Biochemist: An arginine on a loop of the target, UniProt C7PEQ0, meets both chains of this antibody Fv.

The target sequence is: MHNKIYNSFIDRKAKGIKSFAVLIDPDKVNPADIADLAAKCTAAKVDYIFLGGSLVITNHLDECVQQFKTLCDIPVVLFPGSPSQVSRYADALLYLSVISGRNPELLIGQHVLSAPAVKKSGLEVISTGYVLIDGGAPTTVSYISNTTPIPSDKDDIAMCTAMAGEMLGMKVVFMDAGSGARKPITESMISRVASQVSAPIIVGGGIRDAEKAYLNCKAGADIIVVGNAIEKETSLIKEMADAVHAAAPVLK

The starting design is: VH: EVQLVQSGAEVKKPGASVKVSCKASGYTFTSYYIHWVRQAPGQGLEWIGYIDPSGGSVNYRRKFQGRVTMTADTSTSTVYMELSSLRSEDTAVYYCARDWDRLGYFDYWGQGTLVTVSS VL: DVQVTQSPSSLSASVGDRVTITCRSSQSLLHSHRKTYLSWYLHKPGKAPQLLIYEVSNRFSGVPDRFSGSGSGTDFTLTISSLQPEDFATYYCQQQENFPLTFGQGTKVEIK

Backbone model:
Amino acid sequence: MHNKIYNSFIDRKAKGIKSFAVLIDPDKVNPADIADLAAKCTAAKVDYIFLGGSLVITNHLDECVQQFKTLCDIPVVLFPGSPSQVSRYADALLYLSVISGRNPELLIGQHVLSAPAVKKSGLEVISTGYVLIDGGAPTTVSYISNTTPIPSDKDDIAMCTAMAGEMLGMKVVFMDAGSGARKPITESMISRVASQVSAPIIVGGGIRDAEKAYLNCKAGADIIVVGNAIEKETSLIKEMADAVHAAAPVLK
Amino acid sequence: EVQLVQSGAEVKKPGASVKVSCKASGYTFTSYYIHWVRQAPGQGLEWIGYIDPSGGSVNYRRKFQGRVTMTADTSTSTVYMELSSLRSEDTAVYYCARDWDRLGYFDYWGQGTLVTVSS
Amino acid sequence: DVQVTQSPSSLSASVGDRVTITCRSSQSLLHSHRKTYLSWYLHKPGKAPQLLIYEVSNRFSGVPDRFSGSGSGTDFTLTISSLQPEDFATYYCQQQENFPLTFGQGTKVEIK
């Protein structure tokens, strides 16, 4: 079954149905807590689990995928920080190109090294244009990647970057303020990007409450992903999922 | 000469717990996951979960979550599976099995341990 | 959960007969450029299960040539080309593409 996860993104976008994704870092999550986390995500009707984090692939990624696949029916989508973050047990891989930056290693270089293993894994591969936006402070990804984030008030730069990515064949646009962002991406920027691309738009970074998640959906985001806030307080999962799901088209 | 030798049969009352051992020999104990599979009378095989003996990481089937605990003792090359809050439907032969190269199929199995739960 | 269903649930056969057992998965196990992880086990009462076939068609070490596996996608077959006295047992297929790992319900092969 090719493109099952990608088709779910475009089918839901076509229907105006917004999706909530919980981002889990396998290097940060306590393995003992995964069962409770899977139960909370199931009860909240979370649409996707995104797994990703550190630059080192260990038994932790593969074991984490296996646990979520054992404990719940939510699709598990890899959000890799490095080319070695591949598990055959996941449902799909977001194959990220940092199109907002000018670092050739993150544009295509790491992909060349990882492509044979990714192909051999048999995973659904989703070509994803990753657009890093300034979140009010240096982030781990901007520091380690040696890339400059797009300034938070340069909506046209973000729009053109996403347009170019889509024209070059990216199937999904991922707008991210980065782990540890002090402020989320503005609704103005989301709306500007959404006006010019038909690809599904994932938005993450710095989202701390249900109202912002809702407003991002109304601005044109298709998938809201939250990691940090949920790491701190898993009770937010239900509240945020409800807000995202409530942002369906007005005349449903 | 890979061998997995399990502890003997057990009879338990509903509500009790059982702890089955599986002693491995003939290979590097920490290099392979150990799975547990059971067969109730007249039924097929049912996967329970696994343990990675090198670090103690576990993965339990949802229906056993909260009732099963797997541990490993690397000094004795022995894996344990404890199942608590026993019910009559837990009556089964319990097998440990070695996971070949983490591919999820089982090249060597223990002889089985019959656990009978009756009032 | 991925379910695997065997057919028939039992059969009677004589020594020397060709026996075919099928296993059907509730979803396709086919992936581009990736092996399909489906296995077959033999199980006699009072004994541990024994691995026969792994990755659809590969015989495990020491398994006689009369055992063969085939199939792809959702449909898989175990064939015993010439049944021997020691082959009267229950046979299980197992998928290991997805967690939880699941077994077929078994096919009992009985002496006629």

How should I read the comparisons?

Structural biologist: Every structure and every shift in binding comes from computation, not experiment. Numbering runs sequentially along each chain, making that arginine R88. Antibody residues carry VH or VL, and the rest belong to the target.

Biochemist: What happens with VH N59T + VL H33E?

Structural biologist: VH N59 lies against Q67 and T70 and hydrogen-bonds to T70, while VL H33 rests on K119. The design ranks far worse than the start. It has no reliable predicted placement, and I can't separate the effects of the two changes.

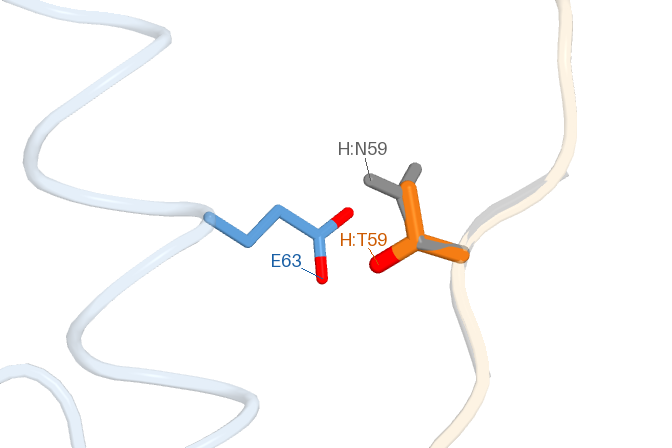
VH N59T is shown near target E63, with the old binder overlaid on the new pose, the old side chain gray, the new one orange and the target blue. Only one of the repeated predictions is pictured each time, with dashes for its possible hydrogen bonds; a bond that most other predictions lack is treated as absent in the text.

Biochemist: How about VH D52Q + VH S57N?

Structural biologist: Both original residues face E63: VH D52 brings a like charge close, and VH S57 makes a hydrogen bond. This pair scores far below the start. The modelled complex is too uncertain to show why.

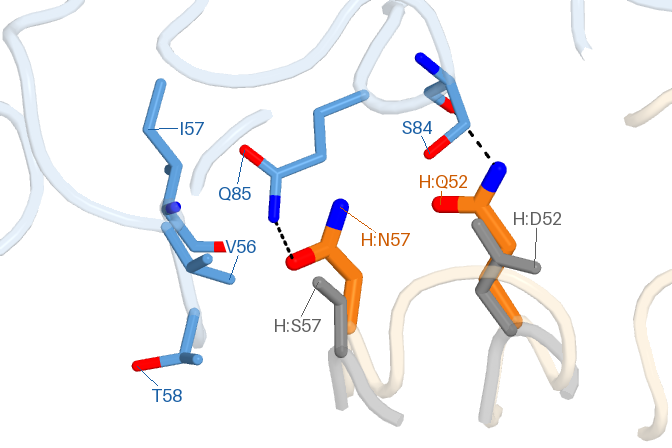
VH D52Q + VH S57N appears in an overlay with target V56, I57, T58, S84 and Q85.

Biochemist: And VH L103I + VL H33W?

Structural biologist: VH L103 hydrogen-bonds to R88 through its backbone, and VL H33 contacts K119. Against the start, the design ranks far worse. No trustworthy pose emerges, so neither change can be singled out.

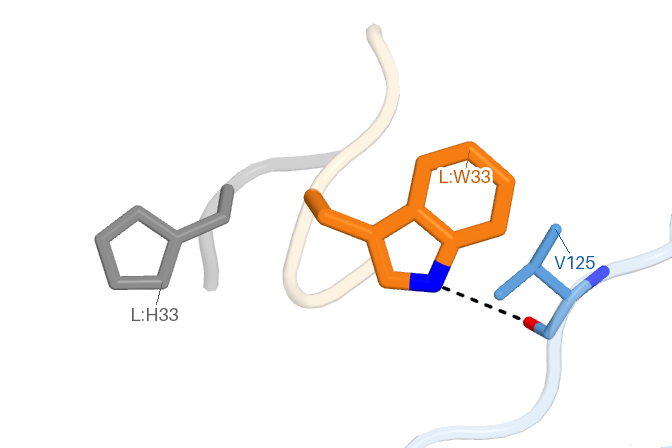
VL H33W is overlaid beside target V125.

Biochemist: What does VH D52N + VL F99L do?

Structural biologist: VH D52 is the acid near E63, and VL F99, in CDR-L3, sits against Q66, K69, T70 and Y89. The design scores far above the start and becomes the current lead.

VH N52 now hydrogen-bonds to E63, and VL L99 keeps its neighbours except T70. Elsewhere, VH R62 meets C72, the VL Q96 backbone bonds to Y89, and VL D1 is no longer close to the like-charged D73. Trading repulsion for a hydrogen bond plausibly helps, but the gain belongs to the pair.

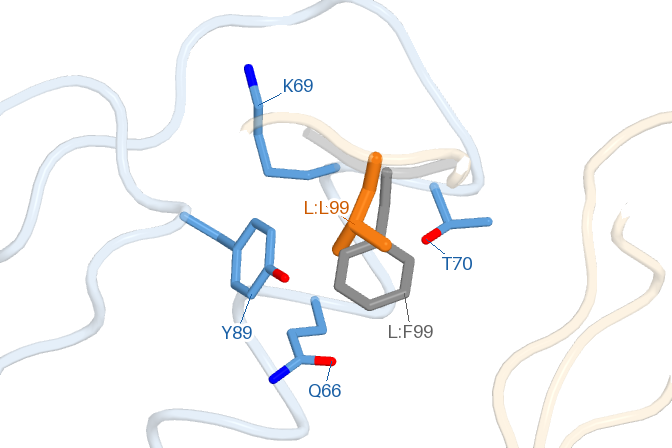
VL F99L is shown among target Q66, K69, T70 and Y89.

Biochemist: With that pair carried forward, what about VL E97L?

Structural biologist: VL E97 only grazes R88 and Y89. Leucine there ranks far worse than the current lead, leaving no dependable pose. Losing a negative charge near R88 may be the cost.

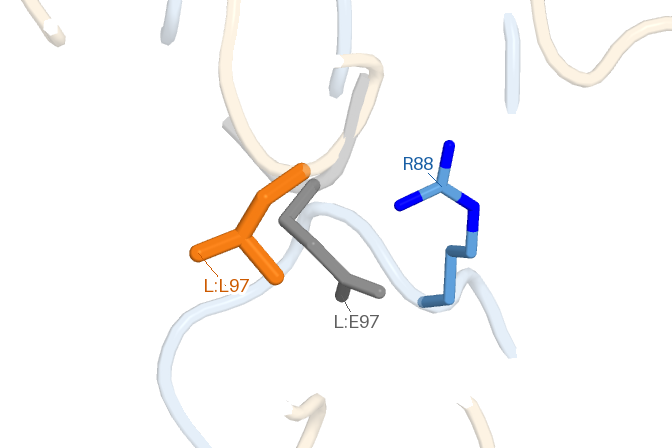
VL E97L is drawn with target R88.

Biochemist: How does VL H33N fare?

Structural biologist: It replaces the CDR-L1 histidine lying against K119, and it scores far below the current lead. The new contacts are uncertain. Perhaps a small amide can't supply the flat ring surface that histidine offers the lysine.

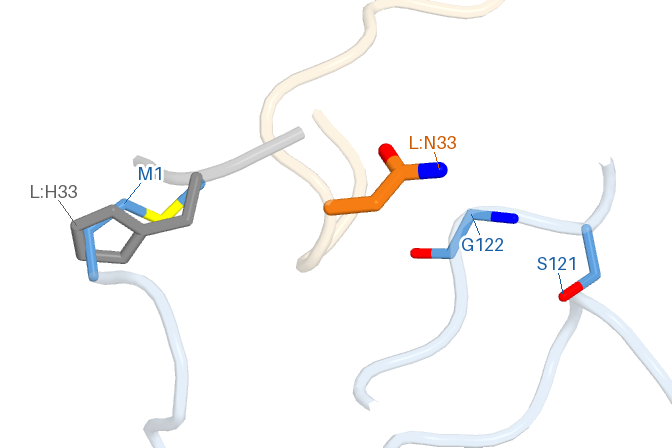
An overlay shows VL H33N with target M1, S121 and G122.

Biochemist: And VH V58L?

Structural biologist: VH V58, in CDR-H2, makes a backbone hydrogen bond to Q67. This design ranks far worse than the current lead and can't be placed with confidence. Leucine has the same backbone atoms, so I suspect that valine's beta-branching helps hold them in position.

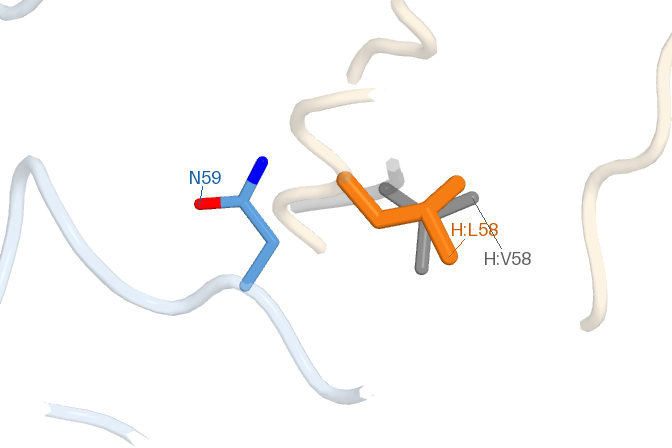
VH V58L is overlaid near target N59.

Biochemist: What comes of VL E97Y?

Structural biologist: Again the residue replaced is the glutamate at the edge of R88 and Y89. Tyrosine puts the design far below the current lead, with no convincing pose. Like leucine, it removes the charge and adds bulk, and either could matter.

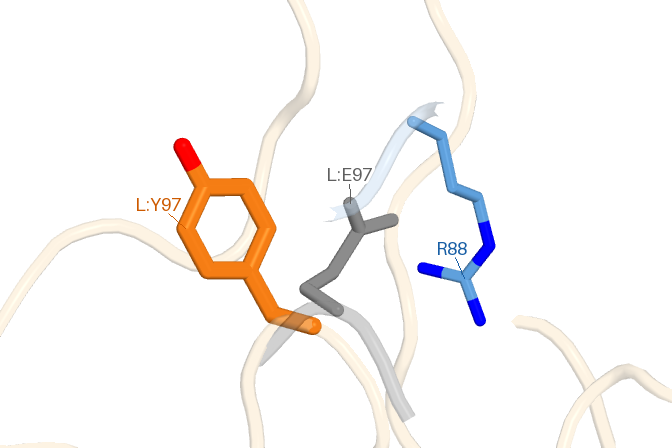
VL E97Y appears beside target R88.

Biochemist: What about VL E97D?

Structural biologist: That shortens the same glutamate, with its faint contact to R88 and Y89. The design ranks better and takes over as the current lead. Aspartate still only brushes those residues, while VH R62 gains a hydrogen bond to the C72 backbone. The variants here suggest that an acid is preferred, though the local contacts don't explain why shorter is better.

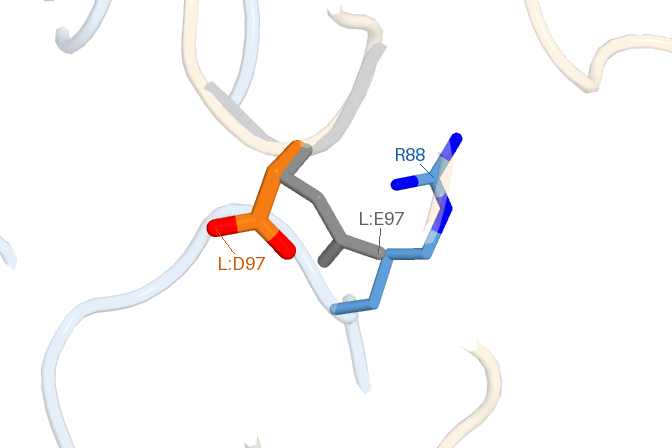
VL E97D is shown next to target R88.

Biochemist: Keeping that aspartate, what does VL H33W do as a single change?

Structural biologist: The histidine on K119 gives way to a larger ring, and the result ranks far worse than the current lead. Its placement is unreliable. Since asparagine also loses, the position seems to need histidine's particular size and polarity.

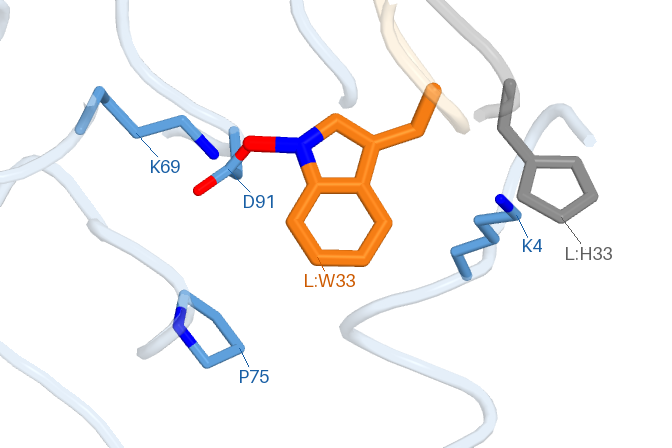
VL H33W is seen in an overlay with target K4, K69, P75 and D91.

Biochemist: And VH L103G?

Structural biologist: This CDR-H3 leucine reaches R88 through a backbone hydrogen bond. Glycine scores above the current lead and is carried forward. The bond to R88 survives, although VH R62 loses its bond to the C72 backbone. The leucine side chain appears dispensable, and glycine's flexibility may let the loop settle more easily.

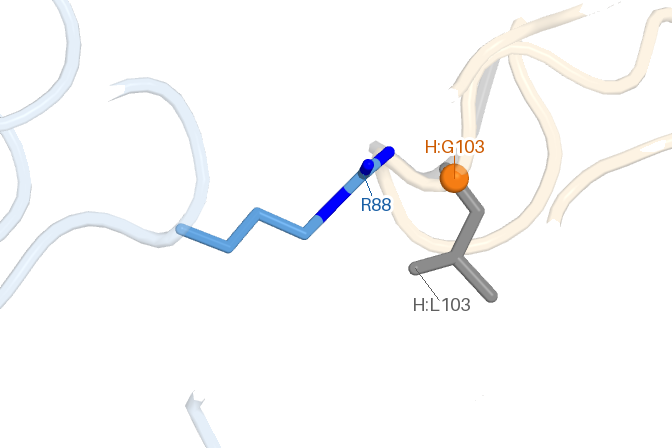
VH L103G is drawn alongside target R88.

Biochemist: How does VH N52R compare?

Structural biologist: VH N52 hydrogen-bonds to E63. With arginine, the design ranks about level with the current lead, so asparagine stays. VH R52 lies against E63, forms a salt bridge with it and hydrogen-bonds to H60, but VL D1 is again near D73. That repulsion, or the cost of ordering a long side chain, may cancel the added contacts.

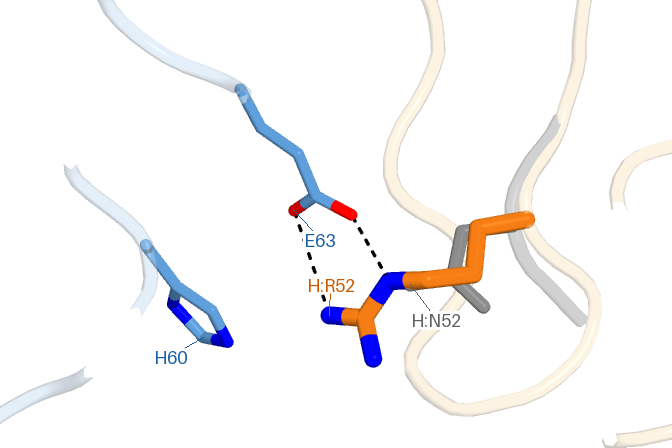
VH N52R is shown with target H60 and E63.

Biochemist: What happens with VH S57K?

Structural biologist: VH S57 also hydrogen-bonds to E63. Lysine scores far below the current lead and yields no credible pose. Its charge should suit a glutamate, so the likelier problem is fitting a long chain where a small hydroxyl sits.

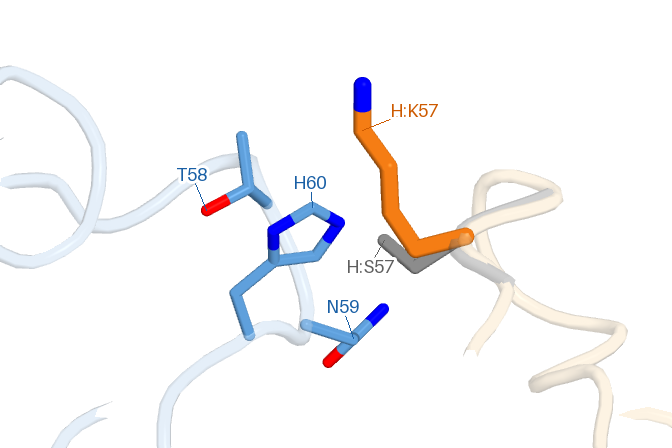
An overlay places VH S57K by target T58, N59 and H60.

Biochemist: And VL Y37D?

Structural biologist: VL Y37, in CDR-L1, leans on R88. The design ranks worse than the current lead. Aspartate forms a salt bridge with R88, but the backbone bond from VH G103 to that arginine disappears. VH S57 gains packing against E63, while like charges approach in two places: VH R102 with K120, and VL D1 with D73. The salt bridge apparently doesn't repay these costs and the missing ring.

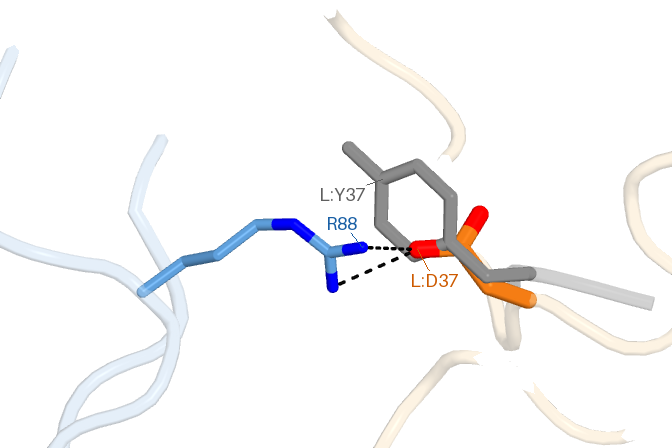
VL Y37D appears with target R88.

Biochemist: Which design stands highest overall?

Structural biologist: It carries VH D52N + VH L103G + VL E97D + VL F99L. It ranks far better than the start, and its interface is predicted with confidence.

Its sequence is: VH: EVQLVQSGAEVKKPGASVKVSCKASGYTFTSYYIHWVRQAPGQGLEWIGYINPSGGSVNYRRKFQGRVTMTADTSTSTVYMELSSLRSEDTAVYYCARDWDRGGYFDYWGQGTLVTVSS VL: DVQVTQSPSSLSASVGDRVTITCRSSQSLLHSHRKTYLSWYLHKPGKAPQLLIYEVSNRFSGVPDRFSGSGSGTDFTLTISSLQPEDFATYYCQQQDNLPLTFGQGTKVEIK

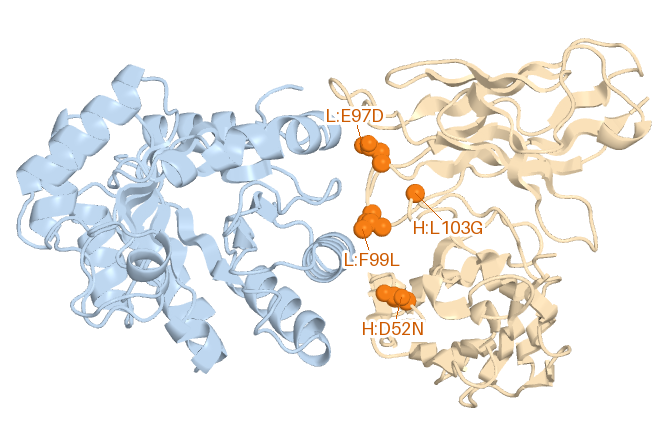
The whole final complex shows the target in pale blue, the binder in pale orange and the side chains that differ from the start as orange spheres.

Biochemist: So what does this target want from a binder?

Structural biologist: Along its helix, the predictions favor neutral hydrogen-bond donors around E63: VH Y33, VH N52 and VH S57. VH Y50 and VL L99 cover Q66, the VH V58 backbone holds Q67, and VH W47 and VH N59 meet T70. Just beyond, the framework's VH R62 pairs with D73.

Around R88, they favor backbone hydrogen bonds from VH G103 and VL Q96, packing from VL Y37 and VL R34, and a short acid at VL 97, with VL H33 kept against K119.

They argue against replacing that histidine, lengthening VH S57 or VH V58, or putting a bulky neutral residue at VL 97. An extra salt bridge is not enough either: it brings no predicted gain at VH 52 and comes with a loss at VL 37.